The target is the Cu-Zn superoxide dismutase of Haemophilus ducreyi: HGDHMHNHDTKMDTMSKDMMSMEKIVVPVQQLDPQNGNKDVGTVEITESAYGLVFTPKLHDLAHGLHGFHIHEKPSCEPKEKDGKLVAGLGAGGHWDPKQTQKHGYPWSDDAHMGDLPALFVMHDGSATTPVLAPRLKKLAEVKGHSLMIHAGGDNHSDHPAPLGGGGPRMACGVIK

The starting design is an 81-residue minibinder: MDVYVGEDGENVYLFAYIDLPGGISAMYSRQFDLEAIRNSEDETLEEVIDDFKEDARERAAEVKELLKGAPLTVRFQVLDD

Predicted complex (target, then binder):
């Protein structure tokens, strides 16, 4: 009496609910190498939560350690020439700073770049899987039309002693569509 | 909180997890050059870790204020990596 339909109905309902319960942006990320070509290193998934946007990396083949992790103004990962040299990821512009704070800081600070996110940690096997929370960002639409940048250096969430947290060169990037 | 030196011996990685309801954590982390600490006349590794813990508690208070008093706890991890 419809017992065989229960399994199919339950399975379809479960799949549909899972797909409908989770809106997300999937950002493909490439390690930047203007001279030899970029290489795919996985994705960062962005989801909404009660406390802000959650960035969940599924990355691989990256250098071990803490890396500055930021939203940059422009939706581009292209290199640009500076002082006669091709600089990786420079087409992304600076850290996204819609309030024009001109300060690098904590992901929860009112007077720091809105694009300043918690640093990513890359394990010694080259993987990064630990989610980070951006509590000032509430809706996925806020971050569309920008780029995600992973820097070669870390992030002390200050412009001192080195500017922009000390992240330095742009190591990996993905466009947030 | 136990202290671990990273596997490569060049850095110490300190993590503070600002845990929120629903299994969500804000993470605050710092990386320190181990040799710079060892050569410092001004501070020891234990002092760096204690300063980090105090700093992390201040950061957690900022997160709590931003999130309108959401209940949170802070737990620390030193990653030996």
């Amino acid at each position: 009496h419809g017992d065989h339909m229960h399994n199919h109905d339950t399975k379809m309902d479960t799949m549909s609910k899972d797909m409908m319960s989770m809106e997300k942006i999937v950002v493909p990320v490439q390690q930047l190498d203007p001279q030899n070509g970029n290489k795919d290193v996985g994705t960062v998934e962005i989801t909404e939560s009660a406390y802000g946007l959650v960035f969940t990396p599924k990355l691989h083949d990256l250098a071990h350690g803490l890396h500055g992790f930021h939203i940059h103004e422009k939706p581009s990962c292209e290199p640009k020439e500076k002082d006669g040299k091709l600089v990786a990821g420079l087409g992304a512009g600076g850290h996204w700073d819609p309030k024009q704070t001109q300060k690098h800081g904590y992901p929860w600070s009112d007077d720091a770049h809105m694009g300043d996110l918690p640093a990513l940690f890359v394990m010694h096997d080259g993987s990064a899987t630990t989610p980070v929370l951006a509590p000032r960002l509430k809706k996925l639409a806020e971050v569309k039309g920008h780029s995600l940048m992973i820097h070669a250096g870390g992030d002390n969430h200050s412009d001192h002693p080195a500017p922009l947290g000390g992240g330095g060169p742009r190591m990996a990037c993905g466009v947030i569509k | 909180m136990d202290v671990y030196v990273g596997e490569d011996g060049e850095n110490v990685y300190l993590f503070a997890y600002i845990d929120l309801p629903g299994g969500i954590s804000a993470m605050y982390s710092r990386q320190f050059d181990l040799e710079a600490i060892r050569n410092s006349e001004d501070e020891t590794l234990e002092e760096v870790i204690d300063d980090f813990k105090e700093d992390a508690r201040e950061r957690a208070a900022e997160v709590k204020e931003l999130l309108k008093g959401a209940p949170l706890t802070v737990r620390f991890q030193v990653l030996d990596d």

The site is mostly loops, including target residues Y51, H64, L66, Y106, W108 and F121, with L133 on a strand. The binder meets it with three strands, its second helix and nearby loops. All structures and binding effects here come from computation, not laboratory measurement.

Each trial mutates the working design, the best so far, and mutations carry forward only where stated.

## Trial 1

Three mutations come together: E to H at loop position 7, A to Y at position 26 in strand 2, and E to F at position 62 in helix 2. Binder E7 has no steady contact, A26 touches target L133, and E62 hydrogen-bonds to target W108. What's the likely effect?

Likely a large loss in binding, with no reliable placement of the binder. Crowding at position 26 is plausible, but no mutation is isolated.

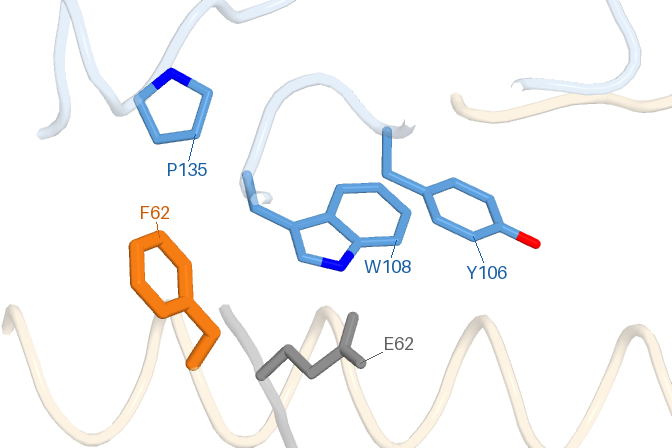
E to F at position 62, with the old side chain gray, the new one orange, and target Y106, W108 and P135 blue. Only one of the repeated predictions is pictured each time, with dashes for its possible hydrogen bonds; the discussion ignores those that don't recur across predictions.

## Trial 2

Binder P21, in a loop, rests against target Y51. Would P to M at position 21 be worth keeping?

Not especially; predicted binding barely changes. Methionine only grazes Y51, suggesting that this particular contact contributes little.

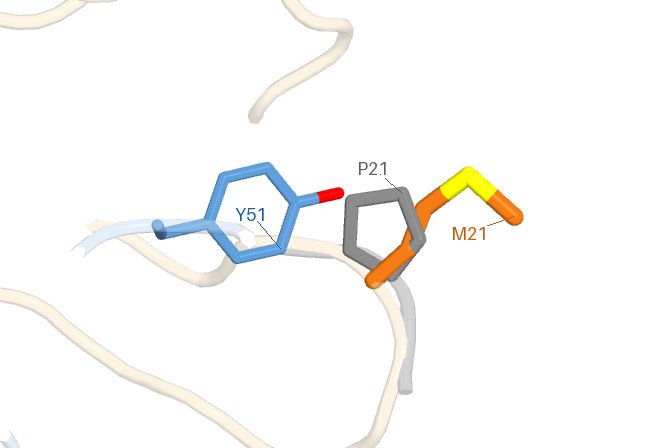
P to M at position 21, beside target Y51.

## Trial 3

Binder F15, in strand 1, lies against target F121. Does F to Y at position 15 make a poorer binder?

Yes, a poorer one is predicted. Tyrosine still meets F121, but its hydroxyl may be costly to bury on this nonpolar patch.

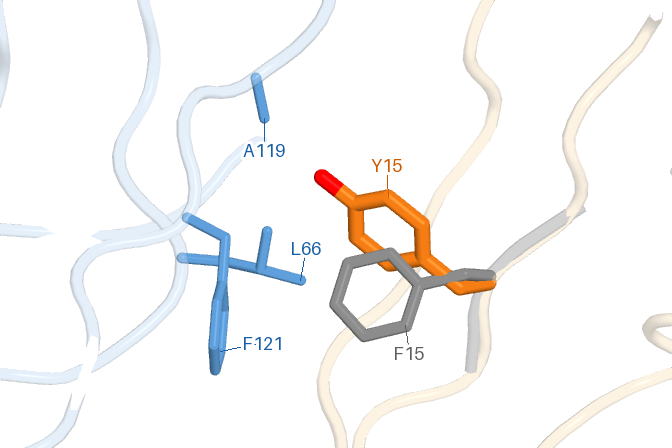
F to Y at position 15, with target L66, A119 and F121.

## Trial 4

The binder's terminal D81 touches and hydrogen-bonds to target H64. Where does D to L at position 81 stand against the working design?

Level with it in predicted binding. Leucine finds no steady partner, but binder Y4 reaches target H64, F121 and M123, perhaps compensating.

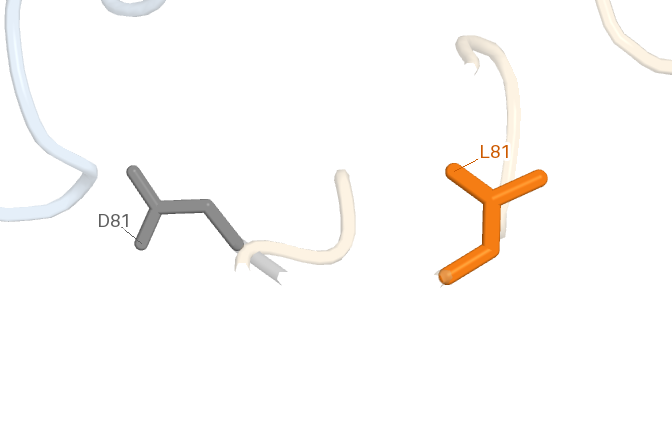
D to L at position 81, with the old binder overlaid on the new pose and no target residue near enough to draw.

## Trial 5

Binder Y13, in strand 1, spans target H64, G65, L66 and F121. Does binding survive Y to S at position 13 intact?

No, it is predicted to weaken greatly, and no convincing bound arrangement emerges. Serine is probably too small to replace the ring's broad contact.

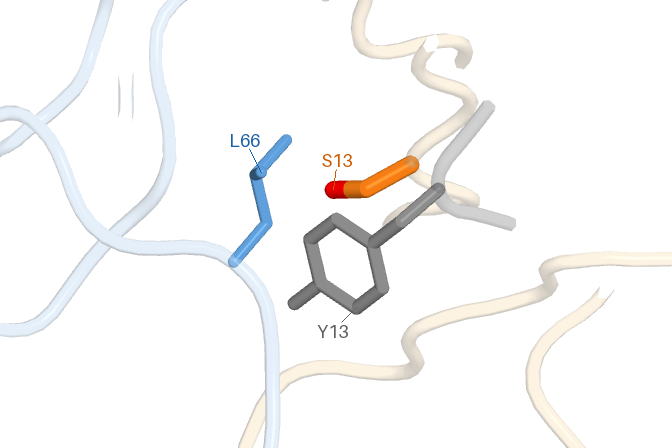
Y to S at position 13 near target L66, with the old binder overlaid on the new pose.

## Trial 6

Binder Y28, in strand 2, sits among target Y106, W108 and H157. What's the likely effect of Y to Q at position 28?

Probably a loss in predicted binding. Glutamine retains only Y106, and a flexible polar chain may suit these rings less well than another ring.

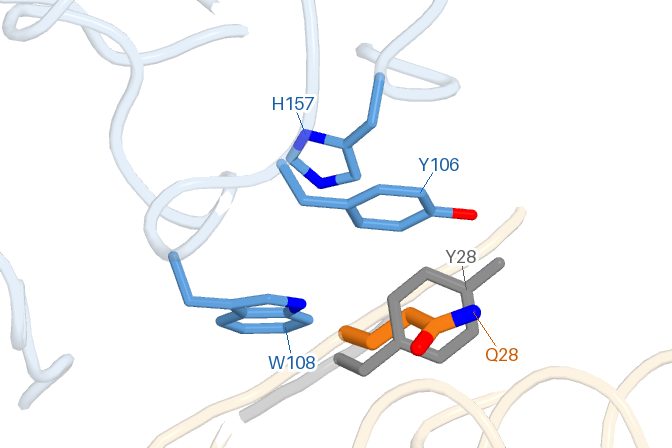
Y to Q at position 28, with target Y106, W108 and H157.

## Trial 7

Y to I at position 28 replaces the same tyrosine against target Y106, W108 and H157. Would it be worth keeping?

Probably not; modelled binding appears to decline. Isoleucine reaches Y106 and W108 but misses H157, so hydrophobicity alone may not replace the ring's shape and reach.

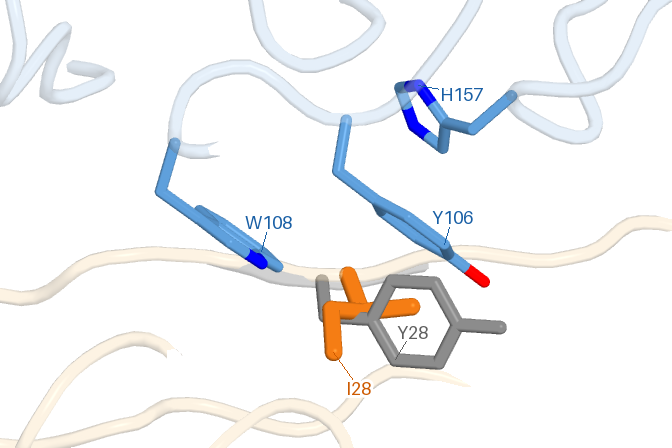
Y to I at position 28, with target Y106, W108 and H157.

## Trial 8

D to V at position 81 replaces the aspartate that hydrogen-bonds to target H64. Is this a poorer binder?

Probably, according to the prediction. Valine touches target H64 and F121, and a backbone hydrogen bond links it to H64, so the contacts do not explain the decline.

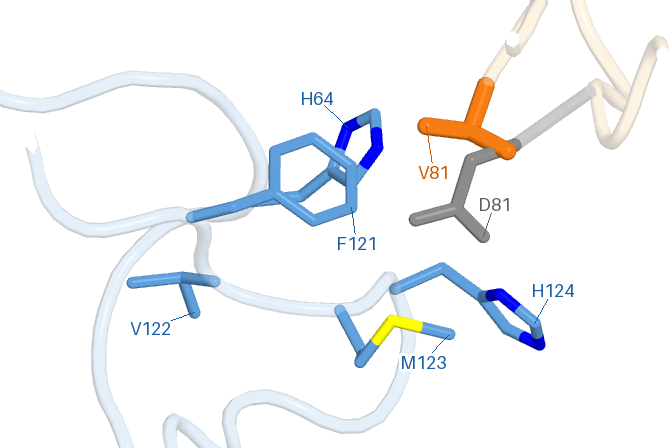
D to V at position 81, with target H64 and F121 through H124.

## Trial 9

Helix 2 takes E to F at position 62 and L to I at positions 66 and 67. Binder E62 hydrogen-bonds to target W108, binder L66 touches target W108 and P135, and binder L67 meets target Y51. Where does this variant stand?

Far behind the working design in predicted binding. The new side chains keep their partners, but the hydrogen bond disappears and the binder shifts, separating its Y28 from target Y106. The missing bond or isoleucine's poorer fit in helices could each contribute.

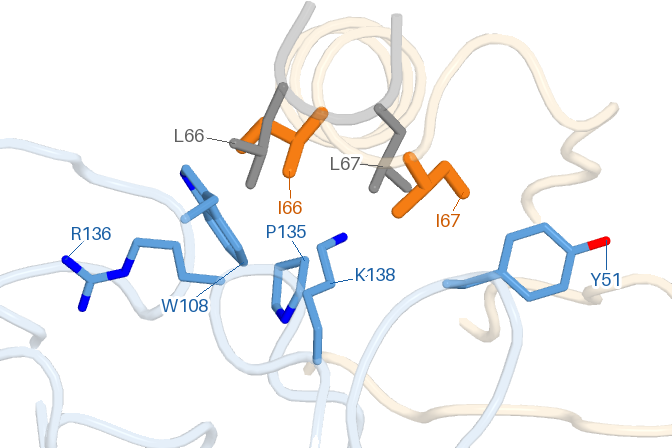
L to I at positions 66 and 67, with target Y51, W108, P135, R136 and K138.

## Trial 10

Binder D80, in strand 3, makes no lasting contact with the target. Does binding survive D to H at position 80 intact?

Yes, and it is predicted to improve, making this the working design. Histidine has no steady contact either, but binder A26 gains target W108, M27 gains target P118, and R30 hydrogen-bonds to target Y106. The benefit seems indirect, perhaps from removing a negative charge.

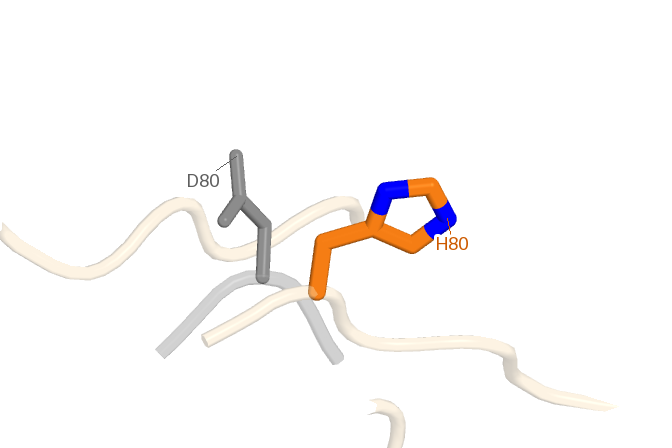
D to H at position 80, with no target residue near enough to draw.

## Trial 11

Binder I24, in strand 2, leans on target L133. What's the likely effect of I to V at position 24?

Likely no real change in binding. Valine keeps the contact, presumably because it is also branched, nonpolar and comfortable in a strand.

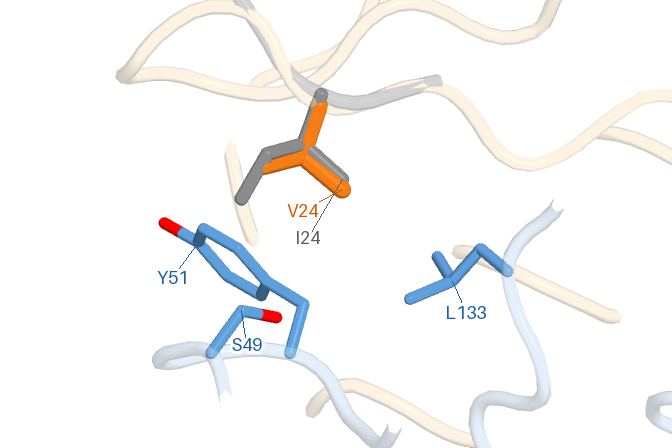
I to V at position 24, with target S49, Y51 and L133.

## Trial 12

This trial combines Y to T at loop position 4, F to M at position 15 and A to V at position 26. Binder Y4 hydrogen-bonds to target H124, F15 touches target L66 and F121, and A26 meets target W108. Would the set be worth keeping?

Not especially; computed binding hardly moves. Threonine lets go of H124, methionine keeps phenylalanine's partners, and valine adds target L133 and P135. Gains and losses may cancel.

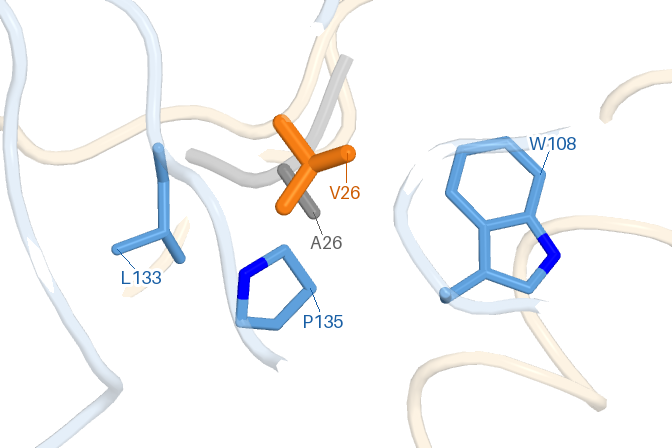
A to V at position 26, with target W108, L133 and P135.

## Trial 13

A to G at position 26 removes the methyl group of an alanine touching target W108. Is this a poorer binder?

Yes, far poorer in the prediction. Glycine loses W108 and only brushes target L133. It probably leaves a gap and may also loosen the strand.

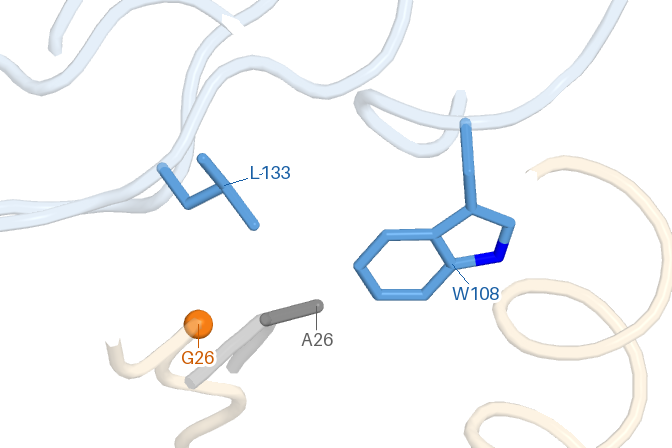
A to G at position 26, with target W108 and L133.

## Trial 14

The mutations are I to V at position 24, E to A at position 54 and D to N at position 81. Binder I24 touches target L133, E54 in helix 2 has no steady partner, and D81 touches target H64 and hydrogen-bonds to target H124. Where does this variant stand?

Level with the working design in modelled binding. Valine and asparagine preserve those contacts while alanine stays uninvolved, which may explain the tie.

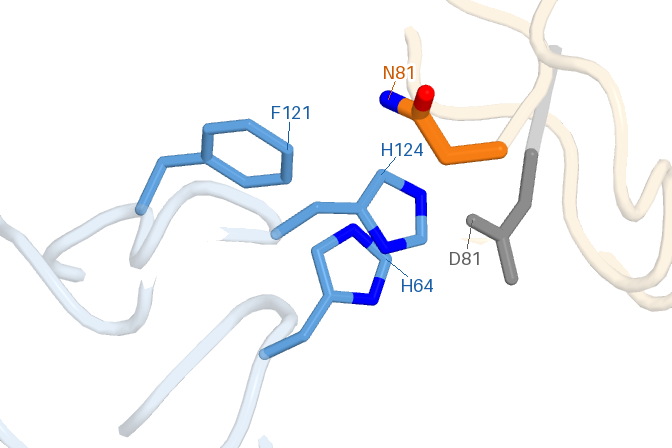
D to N at position 81, with target H64, F121 and H124.

## Trial 15

Binder Y13 covers target H64 through L66 and F121. In strand 2, binder S29 touches target L66, while R30 meets target N156 and hydrogen-bonds to target Y106. Does binding survive Y to W at position 13, S to W at position 29 and R to W at position 30?

No, predicted binding falls sharply, and the binder's placement becomes uncertain. The tryptophans may overcrowd the interface, though none can be blamed individually.

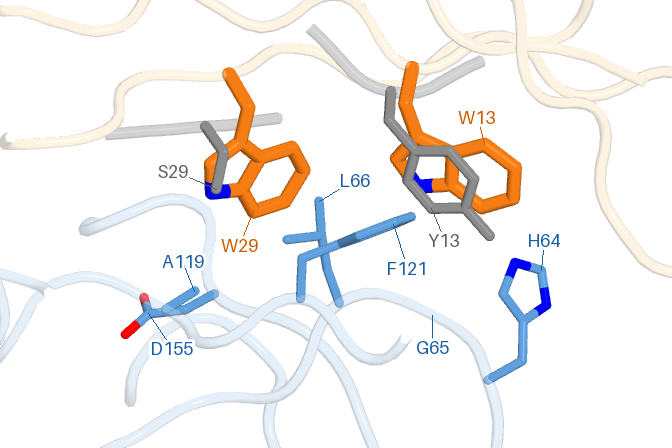
Y to W at position 13 and S to W at position 29, with target H64, G65, L66, A119, F121 and D155.

## Trial 16

Binder F15 touches target L66 and F121, G69 in a loop has no steady contact, and L79 in strand 3 meets target F121. What's the likely effect of F to M at position 15, G to D at position 69 and L to A at position 79?

Likely a gain in binding, and all three enter the working design. Their partners are unchanged, but binder Y17 reaches target T130, I24 reaches target V54, and S25 forms a backbone-to-backbone hydrogen bond with target L133. Less bulk around F121 may let the strands settle, although no single mutation can be credited.

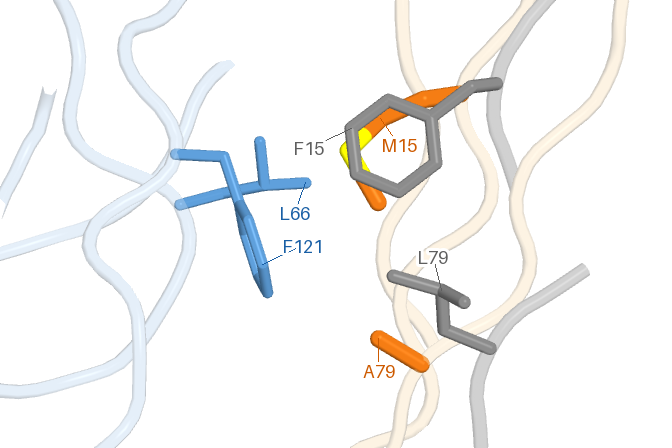
F to M at position 15 and L to A at position 79, with target L66 and F121.

## Trial 17

Binder A26 now touches target W108 and L133. Would A to V at position 26 be worth keeping on its own?

Not especially; expected binding is about the same. Valine adds target P135, but neighbouring binder M27 loses target P118 and V132, possibly an even trade.

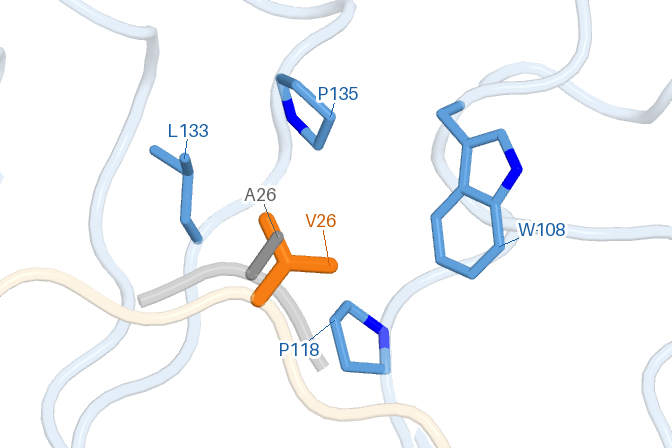
A to V at position 26, with target W108, P118, L133 and P135.

## Trial 18

A to F at position 26 replaces that same alanine against target W108 and L133. Is this a poorer binder?

Yes, a far poorer one is predicted. The ring adds target P107, P118 and P135, yet the backbone bond between binder S25 and target L133 disappears. Its bulk probably wedges the strands apart despite the extra contacts.

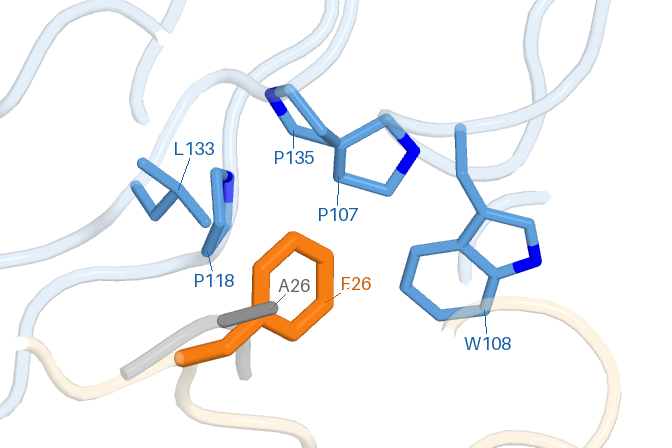
A to F at position 26, with target P107, W108, P118, L133 and P135.

## Trial 19

Binder I24 now lies against target V54 and L133. Where does I to V at position 24 stand in this setting?

Slightly ahead in predicted binding, so it joins the working design. Valine keeps both partners, and the contacts do not explain the gain. Earlier trials with this mutation come out level, so its small benefit may depend on the surrounding sequence.

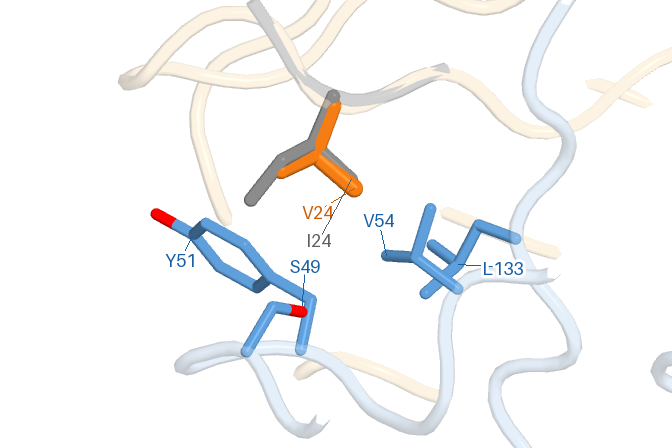
I to V at position 24, with target S49, Y51, V54 and L133.

## What the predictions favor

The best design overall comes from trial 19: MDVYVGEDGENVYLMAYIDLPGGVSAMYSRQFDLEAIRNSEDETLEEVIDDFKEDARERAAEVKELLKDAPLTVRFQVAHD

It is predicted to bind far better than the start, with a confidently modelled interface. It carries F to M at position 15, I to V at position 24, G to D at position 69, L to A at position 79 and D to H at position 80.

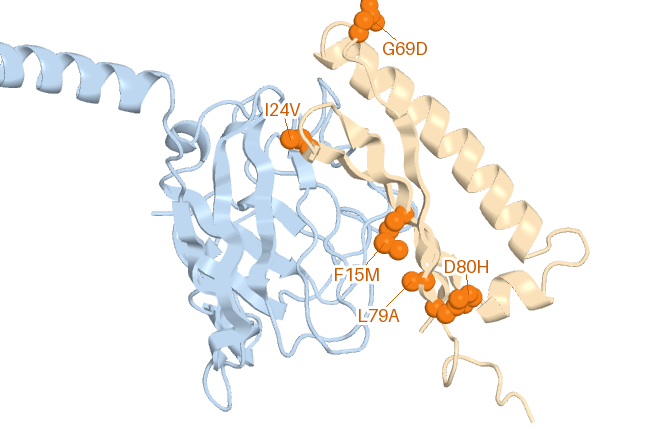
The final complex, with the target pale blue, the binder pale orange and side chains that differ from the start as orange spheres.

The predictions favor tyrosine at binder position 13, across target H64 through L66 and F121, and probably at position 28, among target Y106, W108 and H157. Position 26 needs a small nonpolar side chain against target W108 and L133, either alanine or valine. Nearby, the best design has valine at position 24 and pairs the backbone of its S25 with target L133.

Around target F121, methionine at binder position 15 and alanine at 79 are favored as a set with aspartate at 69. Histidine is preferred to aspartate at position 80 even without steady contact. Binder E62, L66 and L67, facing target W108, P135 and Y51, are safest retained, though they are only changed in combinations. Positions 21 and 81 tolerate some change.

The predictions argue against serine at binder position 13, tyrosine at 15, glycine or phenylalanine at 26, tryptophans together at 13, 29 and 30, and probably valine at 81. They favor a close fit along the binder's strands over added bulk.